# Designing an antibody Fv against desulfoferrodoxin

Target, desulfoferrodoxin from Sporomusaceae: MNFYQCEDCGNIAGLITDNGGKLTCCDKQMAKLEANVMEGSKEKHIPVAVKEDDMLKVSVGASPHKMLPEHYTYWVAVTTEDRDEFVYLKPGMVPEATFPYLGKGTVYAYCNVHGLWKSEI

Starting Fv, each chain numbered sequentially: VH: EVQLVESGGGLVQPGGSLRLSCAASGFNVEYYYIHWVRQAPGKGLEWVAYIHPNEGLTSYADSVKGRFTISADTSKNTAYLQMNSLRAEDTAVYYCARTAPPPGTEDNPIPLNTLAYWGQGTLVTVSS VL: DIQMTQSPSSLSASVGDRVTITCRASQSIDDELAWYQQKPGKAPKLLIYSASRLLSGVPSRFSGSRSGTDFTLTISSLQPEDFATYYCQQSEDLPWTFGQGTKVEIK

Modelled complex:
């Protein structure tokens, strides 16, 4: 799944069907988010996924990410061939999420300060 | 072009009140962290407060909690710092500053918690 | 609160000199450190973010580095426009705190 963000308002859009058209928000072309390219501790940002029975347990990251009002993991997503699932987090929560294990895919985590991060499952 | 213009500084007696304005242009104040940072004459920089209008978030340094209130009027694209019960140690140049935009790419790698844009400041003098 | 101890408080240097300013955090702040330049009567200007990343448009003679909780700003060959006061600032945890500043003066 491709994610895009508005530099003016911070809106994030994920394209369900992506035909390569131009996305705009706030009268500007949205920036395509790139995972794993920002400065920051990879240990705290790259999501770690562990299969337990029929569940996928995701931690953000190997060392727990901050969960402060001004700096936290906004959401965790798992994308597979058939399904995409999002878990939204709030400040003060543990930076973790649980999903059904549905096979191969990509796990994403978004930090408001350091952007998009991913790992493969 | 991003610009921040502070106003409302002046001379005030101890125990008095003053409201500072931070008029923003080139971006929508509703969606950004706006910070106030102050500098006493001949001294260093001290963080005072922030607001994020859309998230409804504020935070204050302990030295000003209960006396200062940060707010925003998004229709005027302006942030405010209401300063009550002023003390001599509040004498400073007050700067407003905006963070970097939301990070997204290698071409825009600046973390959001970076104070990238500053106004020129407004002087507050608290003396008898 | 995280204390930022900056040294020296002032220094005198000549054009062309290599200048080094240090800043120590009282606890781990990862890379959450910025360097600012301030000239008299002006607002601070961001030079370096994330400890070592040079802001676009800042001359390449400026560089930043980190070793644990010790951070360094280096000016490789001092220019006349570099005579100013420099501040480090941590953004790891609120309240955000600044070093006390280093004034770089003409010798």

All structures and binding effects described here are computed predictions, not measurements.

## Variant 1

What follows from changing VH tyrosine 33 to glutamate, proline 102 to glycine and glutamate 106 to proline?

Result: Predicted binding is much weaker, with no reliable pose. The original residues lay against target Glu70, Glu7 and Val37, respectively. A glutamate near Glu70 may be repelled, and exchanging prolines and glycines could reshape CDR-H3.

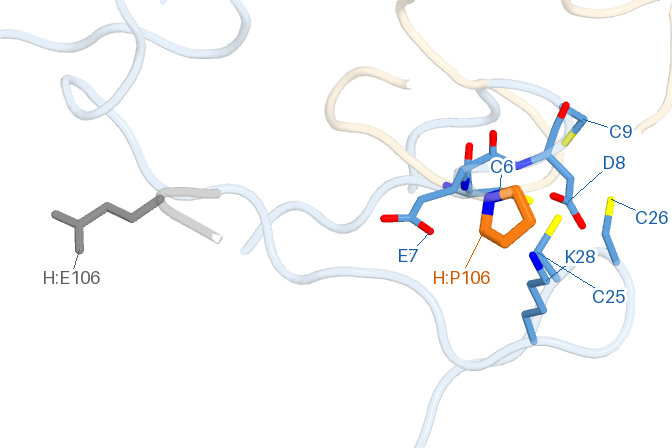
VH glutamate 106 to proline, overlaid on the earlier pose near target Glu7, Cys25 and Cys26, with the old side chain gray, the new orange and the target blue. In every panel, a dashed line is a polar contact in that particular model; the text counts only contacts that most of the models share.

## Variant 2

What about VH tyrosine 31 to glycine and isoleucine 110 to aspartate, with VL aspartate 93 to glutamate?

Result: Much weaker binding is predicted, and the pose is uncertain. VH Ile110 and VL Asp93 only grazed the target, so losing the ring that covered target Cys9 is a plausible cause.

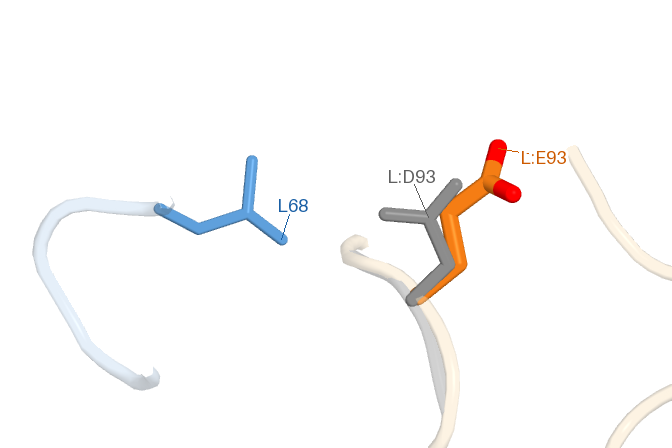
VL aspartate 93 to glutamate, overlaid on the earlier pose near target Leu68.

## Variant 3

How do VH tyrosine 32 to histidine and VL aspartate 31 to glutamine affect binding?

Result: Predicted binding is stronger, making this the current lead. VH His32 trades a hydrogen bond to the target's Glu7 backbone for packing and hydrogen bonds with Asp8. VL Gln31 gains a contact with target Gly40, and removing a negative charge near target Glu39 may also help.

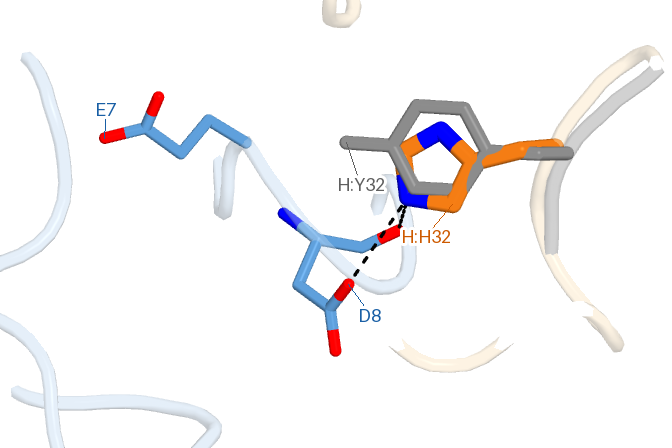
VH tyrosine 32 to histidine, with target Glu7 and Asp8.

## Variant 4

What happens with VH proline 111 to serine and VL glutamine 31 to aspartate?

Result: The variant has much weaker predicted binding and no dependable pose. It gives up a proline resting on target Met38 and Val113 and the glutamine against target Gly40. Either loss could matter.

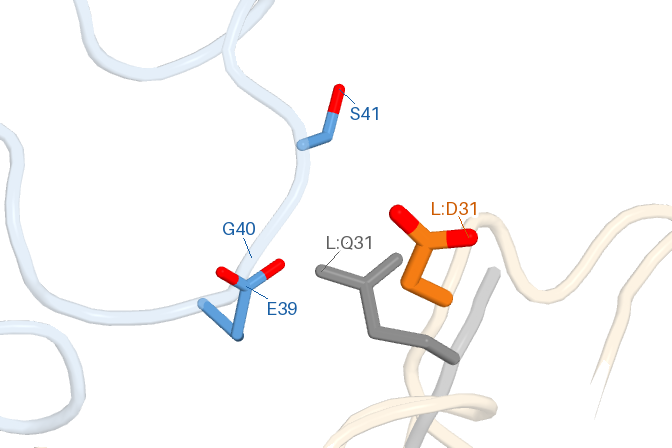
VL glutamine 31 to aspartate, with target Glu39, Gly40 and Ser41.

## Variant 5

How does the lead respond to VH tyrosine 31 to aspartate and proline 101 to isoleucine, plus VL leucine 94 to phenylalanine?

Result: Predicted binding becomes much weaker. VH Ile101 and VL Phe94 preserve contacts with target Glu7 and Glu70, but VH Asp31 hardly reaches target Cys9, and several contacts with target Asp8 disappear. This acidic loop may disfavor another carboxylate.

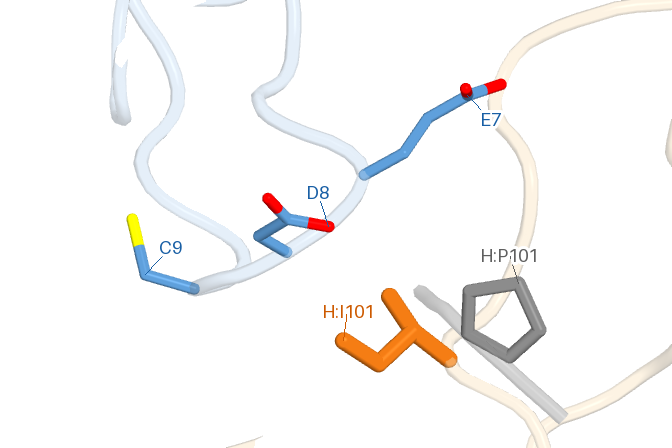
VH proline 101 to isoleucine, with target Glu7, Asp8 and Cys9.

## Variant 6

What comes of VH tyrosine 33 to leucine, with VL arginine 53 to lysine and aspartate 93 to histidine?

Result: Weaker binding is predicted. VL Lys53 keeps the salt bridge to target Glu39. However, VH Leu33 loses the tyrosine's contact with target Glu70, and VL His93 gives up the lead's salt bridge to target Lys66.

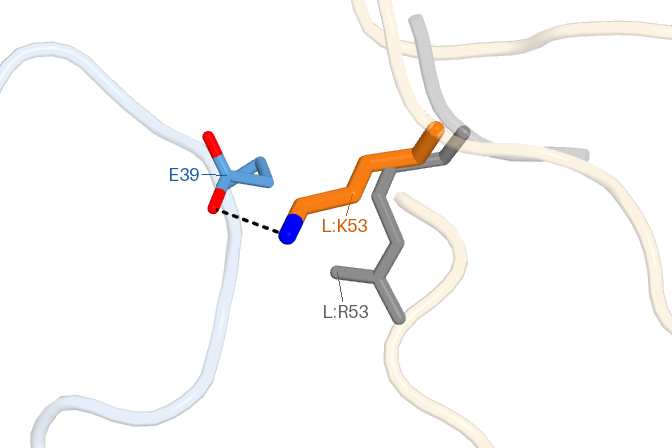
VL arginine 53 to lysine, with target Glu39.

## Variant 7

What is the effect of VH proline 101 to glycine, threonine 105 to lysine and aspartate 107 to asparagine?

Result: Predicted binding is stronger, and all three replacements enter the current lead. VH Lys105 exchanges packing on target Ala31 for a hydrogen bond to Gln29, while VH Pro111 regains target His114. VH Gly101 loses target Glu7, and VH Asn107 makes no lasting contact. With some target Asp8 contacts also gone, a less negative CDR-H3 may explain the gain.

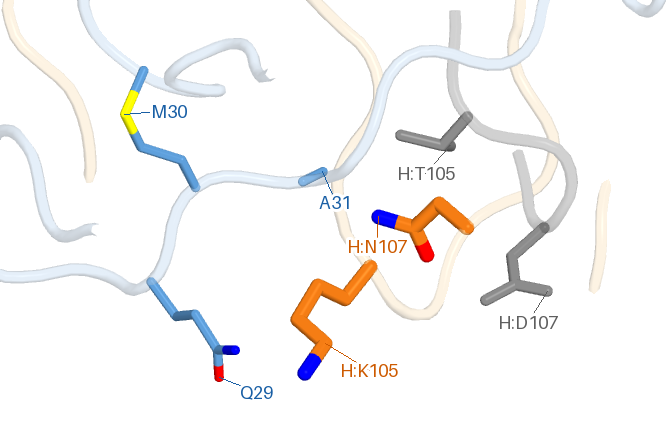
VH threonine 105 to lysine and aspartate 107 to asparagine, with the old binder overlaid on the new pose near target Gln29, Met30 and Ala31.

## Variant 8

How do VH tyrosine 31 to isoleucine and leucine 112 to methionine fare alongside VL aspartate 30 to serine?

Result: Binding is predicted to be much weaker. VH Ile31 still touches target Cys9, and VH Met112 keeps the backbone hydrogen bond to target Val113, though not the packing. VL Ser30 loses the salt bridge to target Lys44, a likely contributor.

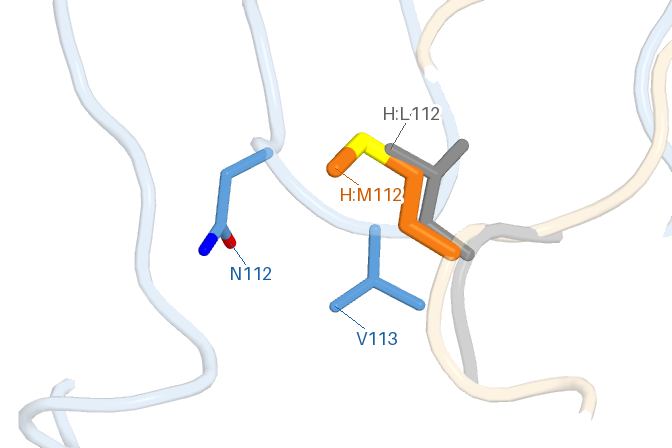
VH leucine 112 to methionine, with target Asn112 and Val113.

## Variant 9

What if VH isoleucine 110 to leucine and proline 111 to serine accompany VL glutamate 92 to serine?

Result: Predicted binding is much weaker. VH Leu110 remains peripheral, but VH Ser111 loses the packing on target Met38 and His114, and the neighboring backbone bond to target Val113 disappears. VL Ser92 hydrogen-bonds to target Lys66 but cannot pair with its charge.

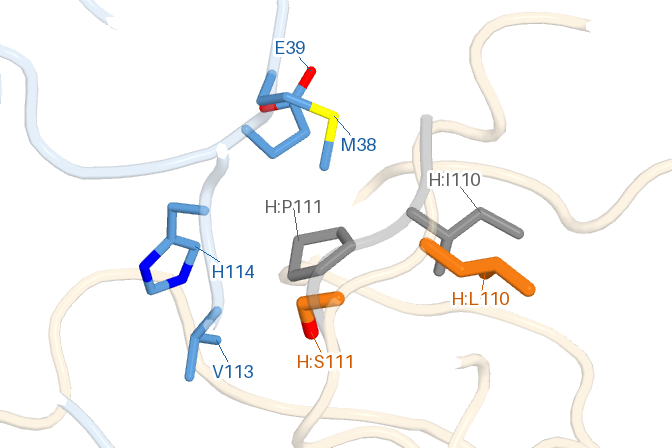
VH proline 111 to serine and isoleucine 110 to leucine, with target Met38, Val113 and His114.

## Variant 10

What do VH tyrosine 50 to histidine and leucine 57 to tyrosine do?

Result: They give weaker predicted binding. VH residue 50 still just brushes target Glu70, and VH residue 57 still rests on target Pro69, so the contacts leave the decline unexplained.

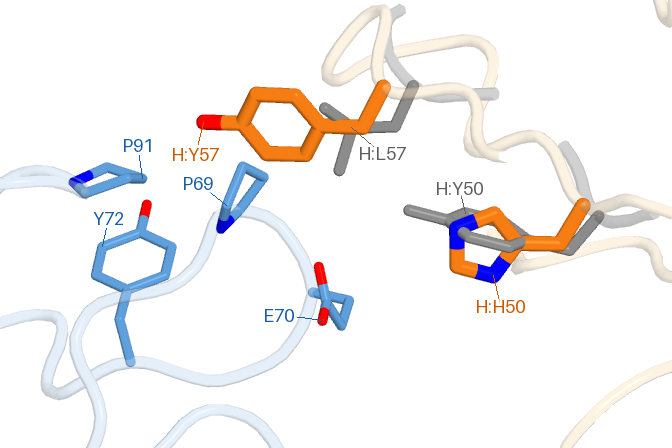
VH leucine 57 to tyrosine and tyrosine 50 to histidine, with target Pro69 and Glu70.

## Variant 11

How does VH proline 102 to valine combine with VL arginine 53 to lysine and aspartate 93 to isoleucine?

Result: The prediction is weaker binding. VH Val102 keeps the packing on target Gln5 and Glu7, but the VL salt bridges to target Glu39 and Lys66 both vanish. These losses may outweigh the hydrogen bonds regained at target Asp8.

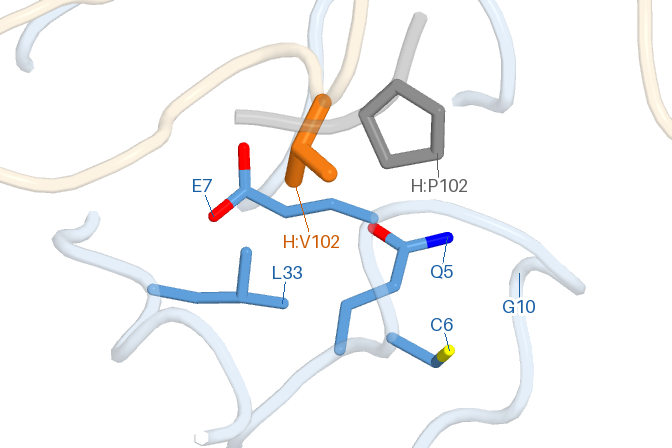
VH proline 102 to valine, with target Gln5 and Glu7.

## Variant 12

What follows from VH histidine 32 to tyrosine and glutamate 55 to valine, plus VL glutamate 32 to histidine?

Result: Predicted binding is much weaker, without a trustworthy pose. VH His32 bonded to the target's Asp8 backbone, while VH Glu55 only skimmed target Tyr74. Since the starting design docks with VH Tyr32, suspicion falls more on losing VL Glu32, which hydrogen-bonded to target His114.

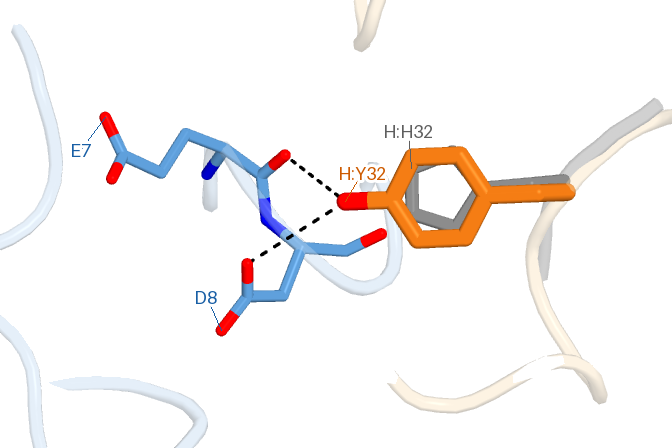
VH histidine 32 to tyrosine, with target Glu7 and Asp8.

## Variant 13

What about VH tyrosine 33 to tryptophan and leucine 112 to isoleucine, with VL arginine 53 to glycine?

Result: Weaker binding is expected. VH Trp33 maintains contact with target Glu70, and VH Ile112 keeps only the backbone bond to target Val113. VL Gly53 abandons both packing and charge pairing with target Glu39, probably at a cost.

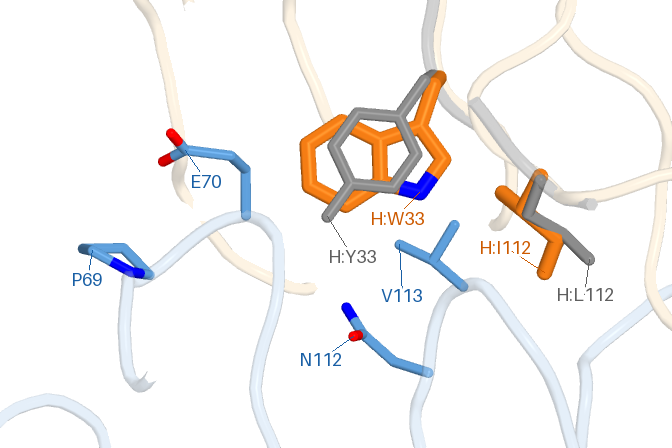
VH leucine 112 to isoleucine and tyrosine 33 to tryptophan, with target Glu70 and Val113.

## Variant 14

What happens with VH proline 102 to glycine, lysine 105 to threonine and proline 111 to serine?

Result: Predicted binding turns much weaker. All three new residues touch the target only lightly, losing the hydrogen bond to its Gln29 and the packing on its Gln5, Glu7, Met38 and His114. Removing two rigid prolines may loosen CDR-H3.

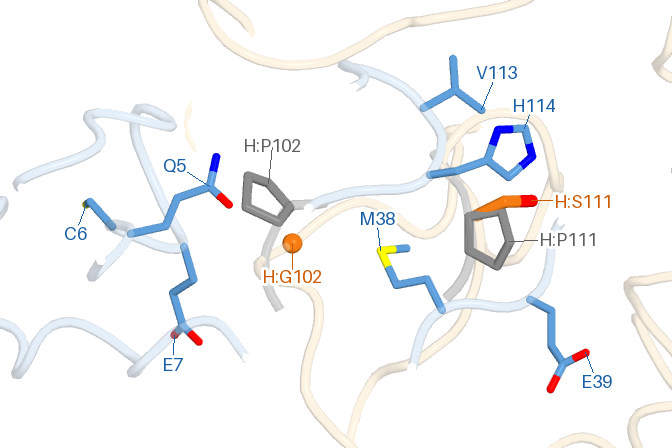
VH proline 111 to serine and proline 102 to glycine, with target Gln5, Glu7, Met38 and His114.

## Variant 15

How does the lead respond to VH histidine 32 to phenylalanine, lysine 105 to threonine and leucine 112 to asparagine?

Result: Predicted binding is stronger, and this becomes the current lead. VH Phe32 packs against target Asp8 in place of a hydrogen bond. VH Thr105 leaves target Gln29 to nestle among Gln5, Glu7 and Ala31, hydrogen-bonding to Glu7. VH Asn112 keeps the backbone bond to target Val113, while VH Pro103 gains packing along target Asn112 to His114. The contrast with variant 14 suggests that threonine's fit depends on its surroundings.

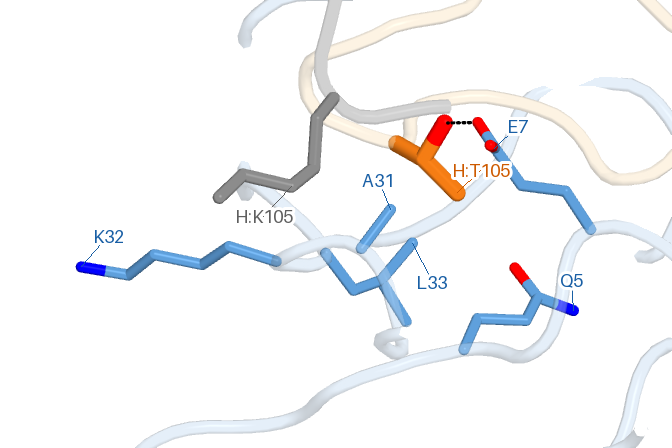
VH lysine 105 to threonine, with the old binder overlaid on the new pose near target Gln5, Glu7 and Ala31.

## What the target wants

Variant 15 is the best design, with a confidently modelled interface and much stronger predicted binding than the start: VH: EVQLVESGGGLVQPGGSLRLSCAASGFNVEYFYIHWVRQAPGKGLEWVAYIHPNEGLTSYADSVKGRFTISADTSKNTAYLQMNSLRAEDTAVYYCARTAGPPGTENNPIPNNTLAYWGQGTLVTVSS VL: DIQMTQSPSSLSASVGDRVTITCRASQSIDQELAWYQQKPGKAPKLLIYSASRLLSGVPSRFSGSRSGTDFTLTISSLQPEDFATYYCQQSEDLPWTFGQGTKVEIK

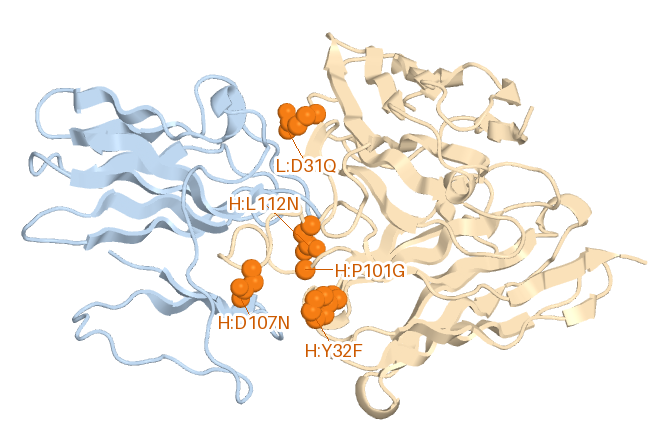
The final complex, with the target pale blue, the binder pale orange and side chains that differ from the start as orange spheres.

Every variant combines replacements, so individual preferences are inferred. The predictions favor a proline-rich CDR-H3, with VH Pro102 against target Gln5 and Glu7, and VH Pro103 and Pro111 around target His114. VH residue 112 bonds to target Val113 through its backbone and need not be hydrophobic. The target's Glu7 to Cys9 loop suits aromatic VH Tyr31 and Phe32 and neutral, polar VH Thr105 and Asn107.

In VL, the predictions favor acids at 30 for target Lys44, at 92 and 93 for target Lys66, and at 32 for target His114. Neutral VL Gln31 fits beside target Gly40, and VL Arg53 against target Glu39.

They argue against removing those VL acids, putting serine at VH 111 or glycine at VH 102, shrinking VH Tyr31 or Tyr33, and adding negative charge beside the target's acidic loops.